The target was a glutaredoxin, a small thiol-based redox protein, from an unclassified phage of the family Straboviridae.

Target sequence: MFTVYGYEPSVYNCPPCNNSKRLLDAQQQEYDFVSVAKTKDATGAPVLDESVVGKLESLLGTRRMTMPQIFHNGKHVGGFDQLRDYVRTIK

The starting design was a 92-residue minibinder: GEREPLHLIIKYKDKDGKERYLLVYVSYEEEDGEIEFNWETINVLESEEDAVEEAEDFNGPYYISEGTISDPDDEEEVKKAVKEALKKYLNQ

The two are predicted to dock like this:
Amino acid sequence: MFTVYGYEPSVYNCPPCNNSKRLLDAQQQEYDFVSVAKTKDATGAPVLDESVVGKLESLLGTRRMTMPQIFHNGKHVGGFDQLRDYVRTIK
Amino acid sequence: GEREPLHLIIKYKDKDGKERYLLVYVSYEEEDGEIEFNWETINVLESEEDAVEEAEDFNGPYYISEGTISDPDDEEEVKKAVKEALKKYLNQ
């Protein structure tokens, strides 16, 4: 069971988030998607969901992170590039 | 088919003359004789073999063509190259 933390496209365009979801779909892998932002502010910038980011910070030990952040059965996989390599190992 | 994810692999030479392969996802539709499309860059690869391997992970059709790109981060230049590659794909 994969979990993908990232930006919902309606809030912020995140090509590697989108590519990760498309890759998991193509590999017939189930996943949950968790948005790190709920809304945009008045300038159109994403407003982070602090409860989600806080959980992710706890899991990774840092707030300095890029999106997406992907887990498989609780194990940290990484971002899109790591997911691509990872799915090739579980075929 | 047209309902499955389409990936385009665009072979180009970068500013240093090195061959590169831009892998993009494309979503398109025809409306009133016009083609509207959106695209997202997946990766820039150094060989056709690597680009094909990555495209195949998405389990859909892919199409290889040559294009003119000097900066793969230039959205307008890439959009033009993607449009030309898509037109070639749809006209075969």

The site lay mostly on the target's helices. It combined positive charges (Arg22, Arg84, Arg88, Lys91), polar residues (Asn18, Asn19, Gln27) and nonpolar ones (Pro15, Leu23, Ala26, Phe80). The binder met it with its second and third strands, its first helix and the loop after that helix.

All structures and outcomes described here were predicted by a model, and none was measured. Each design was made from, and compared with, the best one so far, called the parent.

## Design 1: Y25Q + D57F

With Y25Q + D57F, predicted binding weakened sharply. In the parent, binder Tyr25 on the second strand lay against target Arg22. Asp57 on the first helix formed salt bridges with target Arg88 and Lys91 and a backbone hydrogen bond to Gln27. The variant could not be placed reliably on the target, and either mutation could have been responsible.

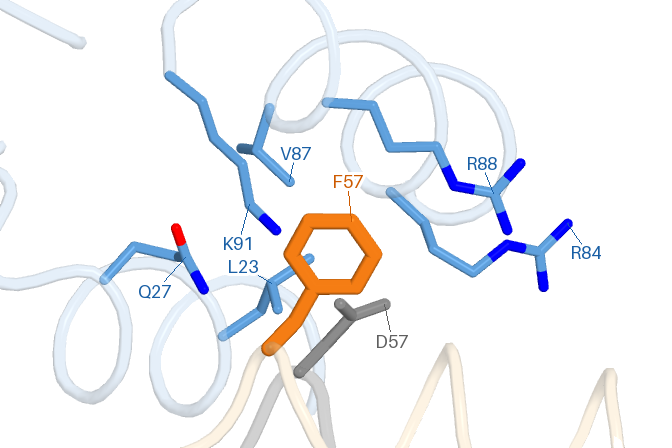
D57F near target Gln27, Arg88 and Lys91, with the old side chain in gray, the new one in orange and target residues in blue. Dashes in these pictures mark polar contacts in a single prediction; some don't hold up in repeat predictions, and the text doesn't count them.

## Design 2: D57L + N59D

D57L + N59D rendered the binder more potent in the predictions. Leu57 gave up the salt bridges, kept the backbone bond to target Gln27 and nestled against Leu23 and Arg88. In the loop, Asp59 rested on target Ala26, where Asn59 had hydrogen-bonded to the backbone. Binder Glu53 lost its packing on Arg88.

Arginine's long hydrocarbon stem can make a good partner for leucine, and the added nonpolar contact may have outweighed the lost charge pairs. Neither mutation was tested alone, however. Both were carried forward in the new parent.

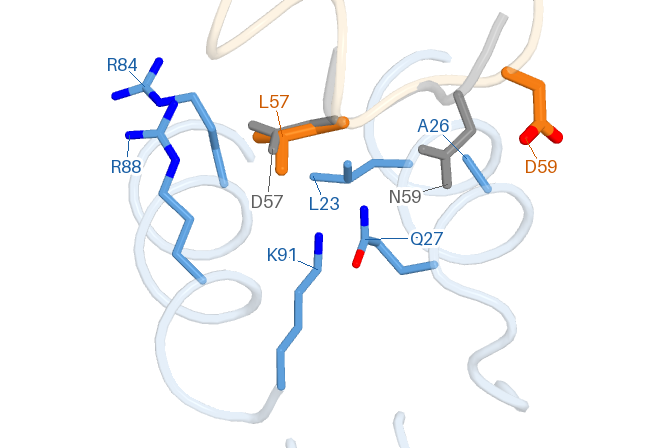
D57L + N59D beside target Leu23, Ala26, Gln27 and Arg88.

## Design 3: E40K + I42W

Per the model, E40K + I42W probably impaired recognition of the target severely. On the parent's third strand, Glu40 hydrogen-bonded to target Asn18 and paired with Arg22, while Ile42 leaned on Phe80. No dependable complex emerged for the variant. Lysine may have repelled Arg22, tryptophan may have been too bulky, or both.

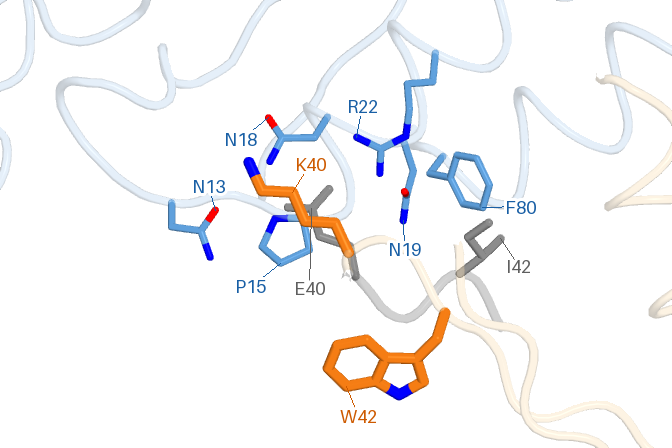
E40K + I42W laid onto the parent's pose, near target Asn18, Arg22 and Phe80.

## Design 4: E40Q + F58V

The predicted affinity conferred by E40Q + F58V trailed far behind the parent's. Glutamine removed the charge that binder Glu40 had offered target Arg22. Valine replaced the loop's Phe58, whose ring had touched target Arg22, Leu23 and Phe80. The binding mode became uncertain, and the two losses could not be separated.

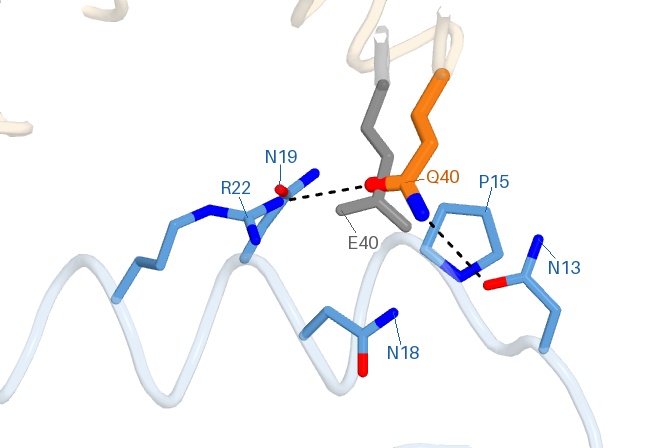
E40Q near target Asn18, Asn19 and Arg22.

## Design 5: T41P

With T41P, computed binding held about steady. Binder Thr41, on the third strand, hydrogen-bonded to target Asn19 through its backbone, and Pro41 did the same. Proline lacks an amide hydrogen but retains a carbonyl, which presumably made the bond. The parent was kept.

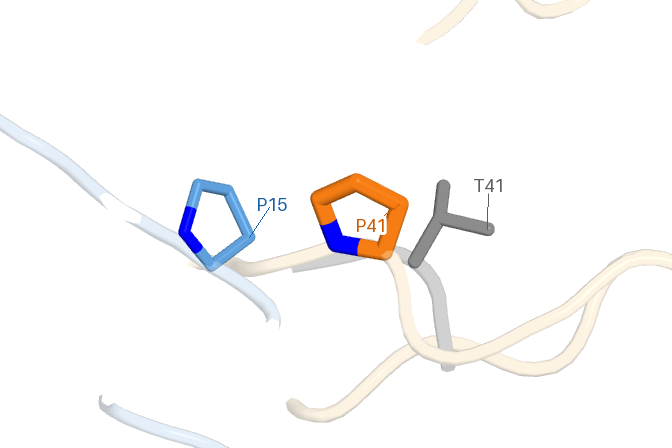
T41P near target Pro15.

## Design 6: E53R

E53R was predicted to render the binder less potent. Glu53, on the first helix, only grazed target Arg88, but Arg53 put a positive charge close to it. Repulsion was the likely cost, suggesting that charge mattered even at the edge of the interface.

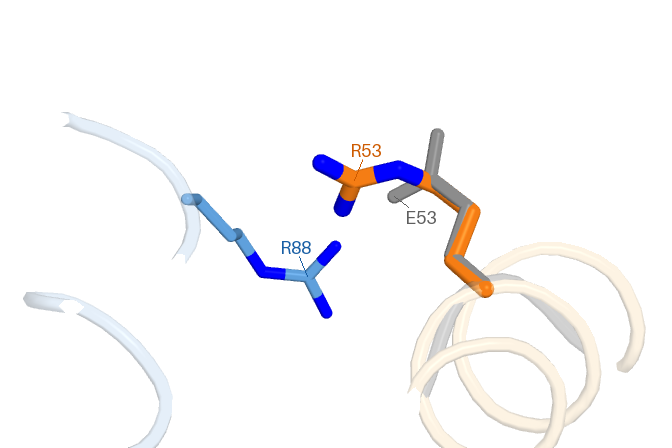
E53R beside target Arg88.

## Design 7: K88E

Per the model, K88E probably left recognition of the target intact. The binder's own Lys88, on its second helix, had no lasting contact with the target, and neither did Glu88. This charge reversal was apparently too remote to matter, and it was not retained.

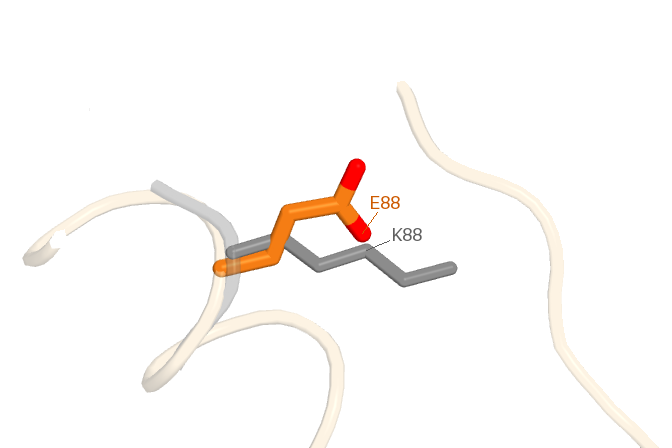
K88E, with no target residue close enough to be drawn.

## Design 8: D59W

The modelled affinity conferred by D59W fell short of the parent's. Binder Asp59 had touched only target Ala26. Trp59 covered both Asp25 and Ala26 and hydrogen-bonded to the Ala26 backbone, while binder Asn43 gained a hydrogen bond to target Asp81. These added contacts did not explain the decline. Aspartate's size or negative charge may simply have suited this loop better.

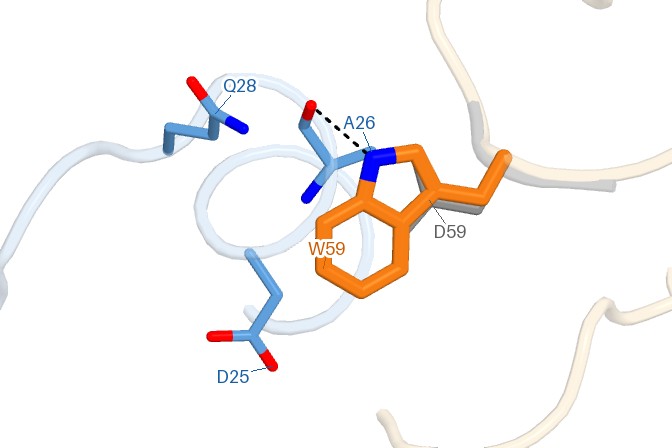
D59W near target Asp25, Ala26 and Gln28.

## Design 9: E40D

With E40D, predicted binding improved. Binder Asp40 preserved the hydrogen bond to target Asn18 and the salt bridge with Arg22, and it packed against Pro15, whereas the parent's Glu40 had packed against Asn18. Being one carbon shorter, aspartate may have held the same partners with less flexibility to lose on binding. E40D joined D57L + N59D in the new parent.

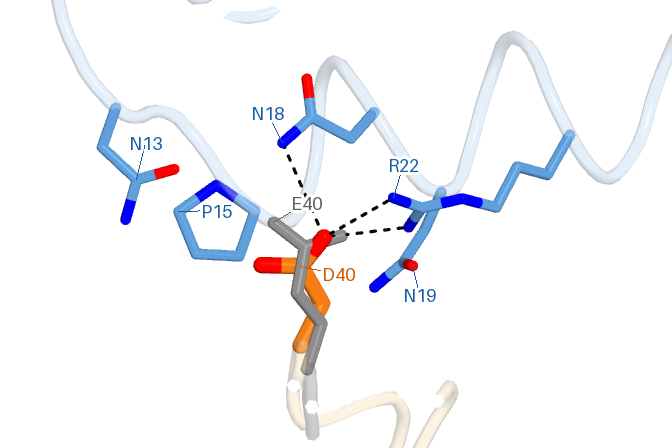
E40D among target Pro15, Asn18 and Arg22.

## Design 10: Y25L

Y25L rendered the binder far less potent in the model. Leu25 still touched target Arg22, as Tyr25 had, but three neighboring interactions disappeared. Binder Asp40 lost its hydrogen bond to target Asn18, Thr41 lost its backbone bond to Asn19, and Phe58 no longer lay against Arg22. A flat aromatic ring can stack with arginine, and here it may have steadied the whole surrounding network.

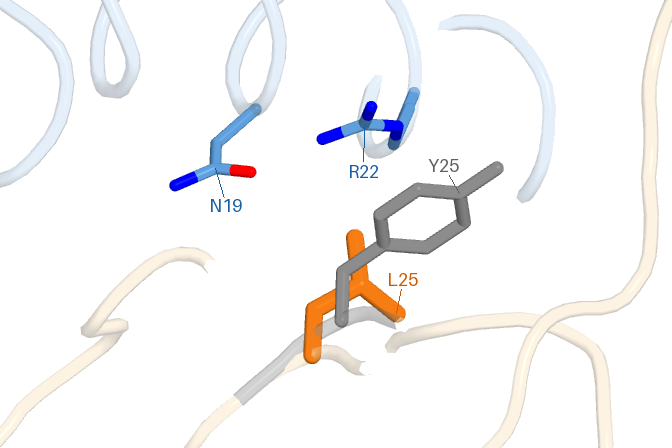
Y25L near target Asn19 and Arg22.

## Design 11: L57Y + F58M

Per the model, L57Y + F58M probably dealt a heavy blow to recognition of the target. In the parent, Leu57 packed steadily only on target Arg88. Tyr57 added Leu23, Gln27 and Arg84, kept the backbone bond to Gln27 and hydrogen-bonded to the Arg84 backbone. Met58 retained the partners of Phe58 and added target Asn19, and binder Glu53 gained a salt bridge with Arg88.

The richer contacts did not account for the outcome. Tyrosine may have fitted awkwardly, or flexible methionine may have been a poor substitute for a rigid ring.

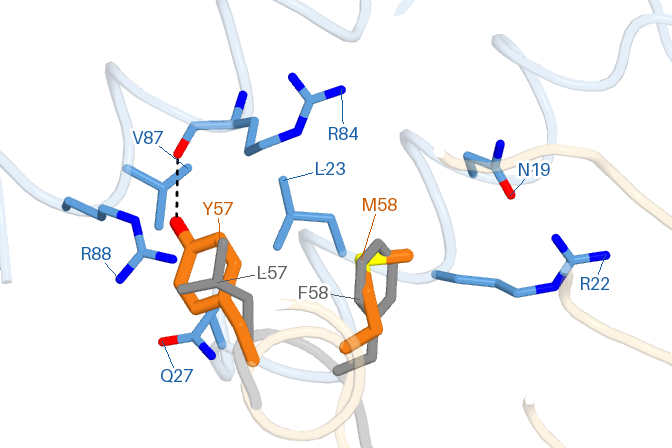
L57Y + F58M among target Arg22, Leu23, Gln27, Arg84 and Arg88.

## Design 12: L57V

The computed affinity conferred by L57V lagged far behind the parent's. Val57 kept the backbone bond to target Gln27 and touched Leu23, but no longer reached Arg88. Elsewhere, binder Asn43 gained a hydrogen bond to target Asp81, while binder Glu54 came near that same negative charge. Valine is shorter than leucine and less favorable in a helix, so it may have both lost packing and shifted the fit.

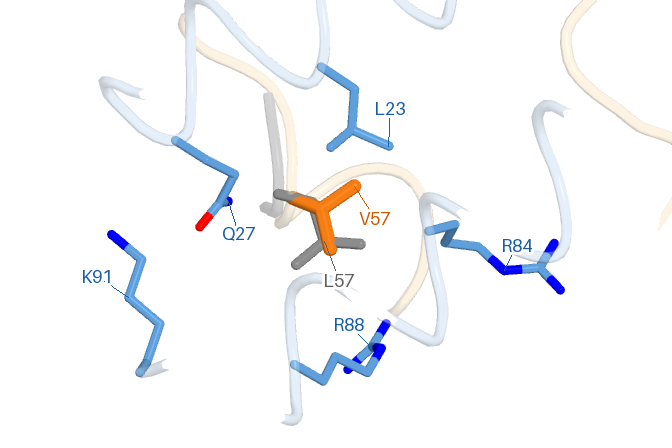
L57V near target Leu23, Gln27 and Arg88.

## Design 13: E54Q

With E54Q, modelled binding weakened drastically. Glu54, on the first helix, had lain against target Arg84 and formed a salt bridge with it. With Gln54, the model found no convincing placement for the binder. Because glutamine is nearly the same shape as glutamate, this single mutation pointed to the negative charge as the important feature.

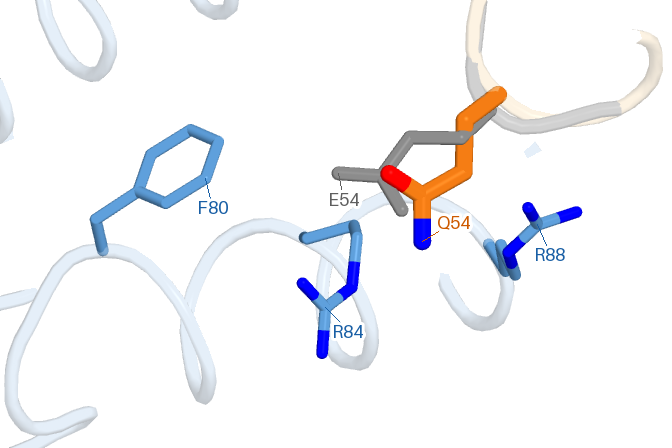
E54Q laid onto the parent's pose, near target Phe80, Arg84 and Arg88.

## Design 14: Y25W

Y25W was predicted to render the binder neither more nor less potent. Trp25 rested on target Arg22 just as Tyr25 had. Together with the leucine result, this suggested that the position needed an aromatic face but not tyrosine's hydroxyl. The parent kept Tyr25.

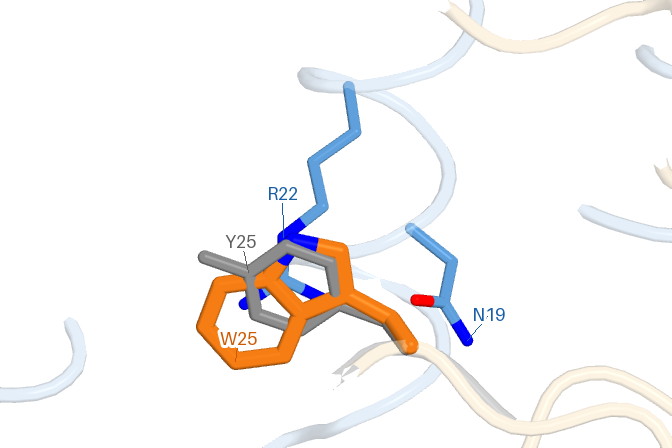
Y25W near target Asn19 and Arg22.

## Design 15: D59W

Per the model, D59W probably impaired recognition of the target, this time in the parent carrying Asp40. Trp59 again spread from target Ala26 onto Asp25, though without the backbone hydrogen bond. The agreement between two backgrounds strengthened the inference that this loop position suited aspartate better than a large ring.

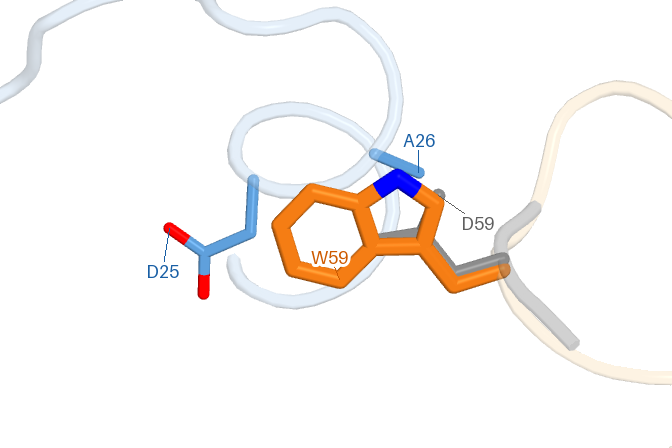
D59W beside target Asp25 and Ala26.

## Design 16: I42Y

The expected affinity conferred by I42Y trailed that of the parent. Tyr42 kept the contact that Ile42 had made with target Phe80 and also reached Asn19. No lost contact explained the drop. The larger, more polar ring may have fitted less snugly, a reading consistent with the earlier pair containing I42W.

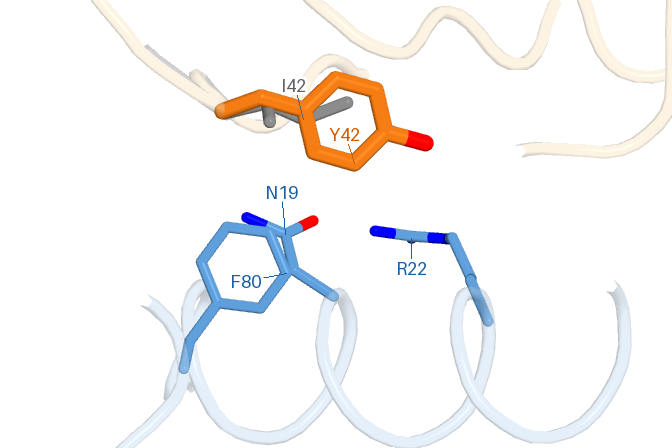
I42Y near target Asn19, Arg22 and Phe80.

## Design 17: N43Q

With N43Q, predicted binding weakened. Asn43, on the third strand, had only brushed target Arg84, whereas the longer Gln43 hydrogen-bonded to it. Binder Glu54 also gained a salt bridge with target Arg88. The new bonds left the decline unexplained, although Gln43 may have disturbed the pairing of Glu54 with Arg84.

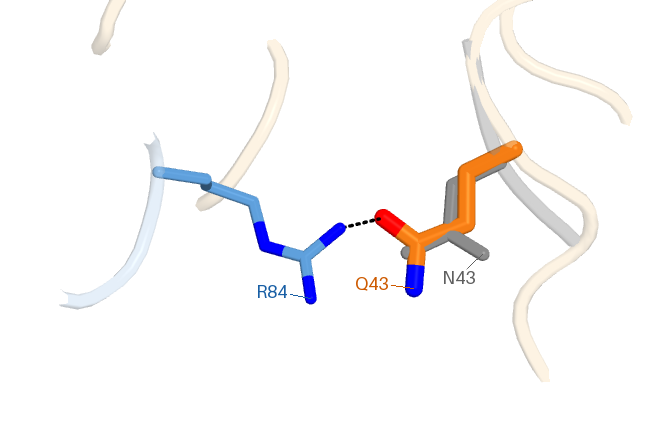
N43Q beside target Arg84.

## The best design

Design 9, carrying E40D + D57L + N59D, was the best overall. It was predicted to bind far better than the starting design, and its interface was modelled with confidence.

Final sequence: GEREPLHLIIKYKDKDGKERYLLVYVSYEEEDGEIEFNWDTINVLESEEDAVEEAELFDGPYYISEGTISDPDDEEEVKKAVKEALKKYLNQ

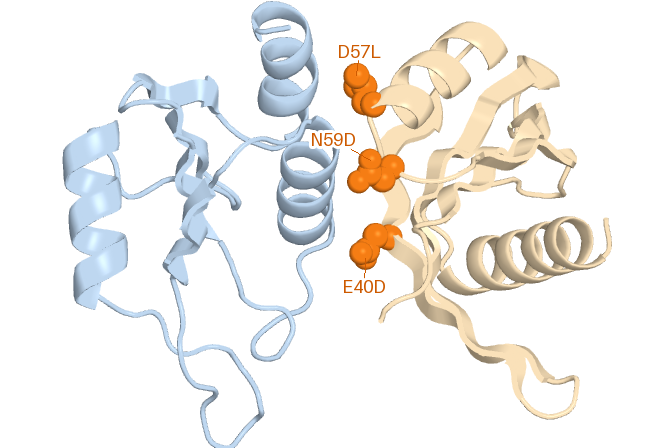
The final complex, with the target in pale blue, the binder in pale orange and the side chains that differ from the start as orange spheres.

## What the target wanted from a binder

The predictions favored acidic side chains placed directly against the target's arginines: glutamate at binder position 54 for Arg84, and aspartate over glutamate at 40 for Arg22 and Asn18. They also favored an aromatic ring at 25, either tyrosine or tryptophan, lying on Arg22.

Nonpolar contacts appeared to need the right size. The preferred binder residues were leucine at 57 against target Arg88, isoleucine at 42 against Phe80, and phenylalanine at 58 across Arg22, Leu23 and Phe80, although Phe58 was never mutated alone. Aspartate served at 59 beside target Ala26. Binder positions 41 and 57 also supplied backbone hydrogen bonds, to Asn19 and Gln27 respectively.

The predictions argued against neutralizing binder Glu54, placing a positive charge at 53, removing the ring at 25, shortening Leu57, lengthening Asn43, or putting large rings at 42 or 59. Extra contacts often accompanied weaker predicted binding, so matching charge and shape was a better guide than enlarging the interface.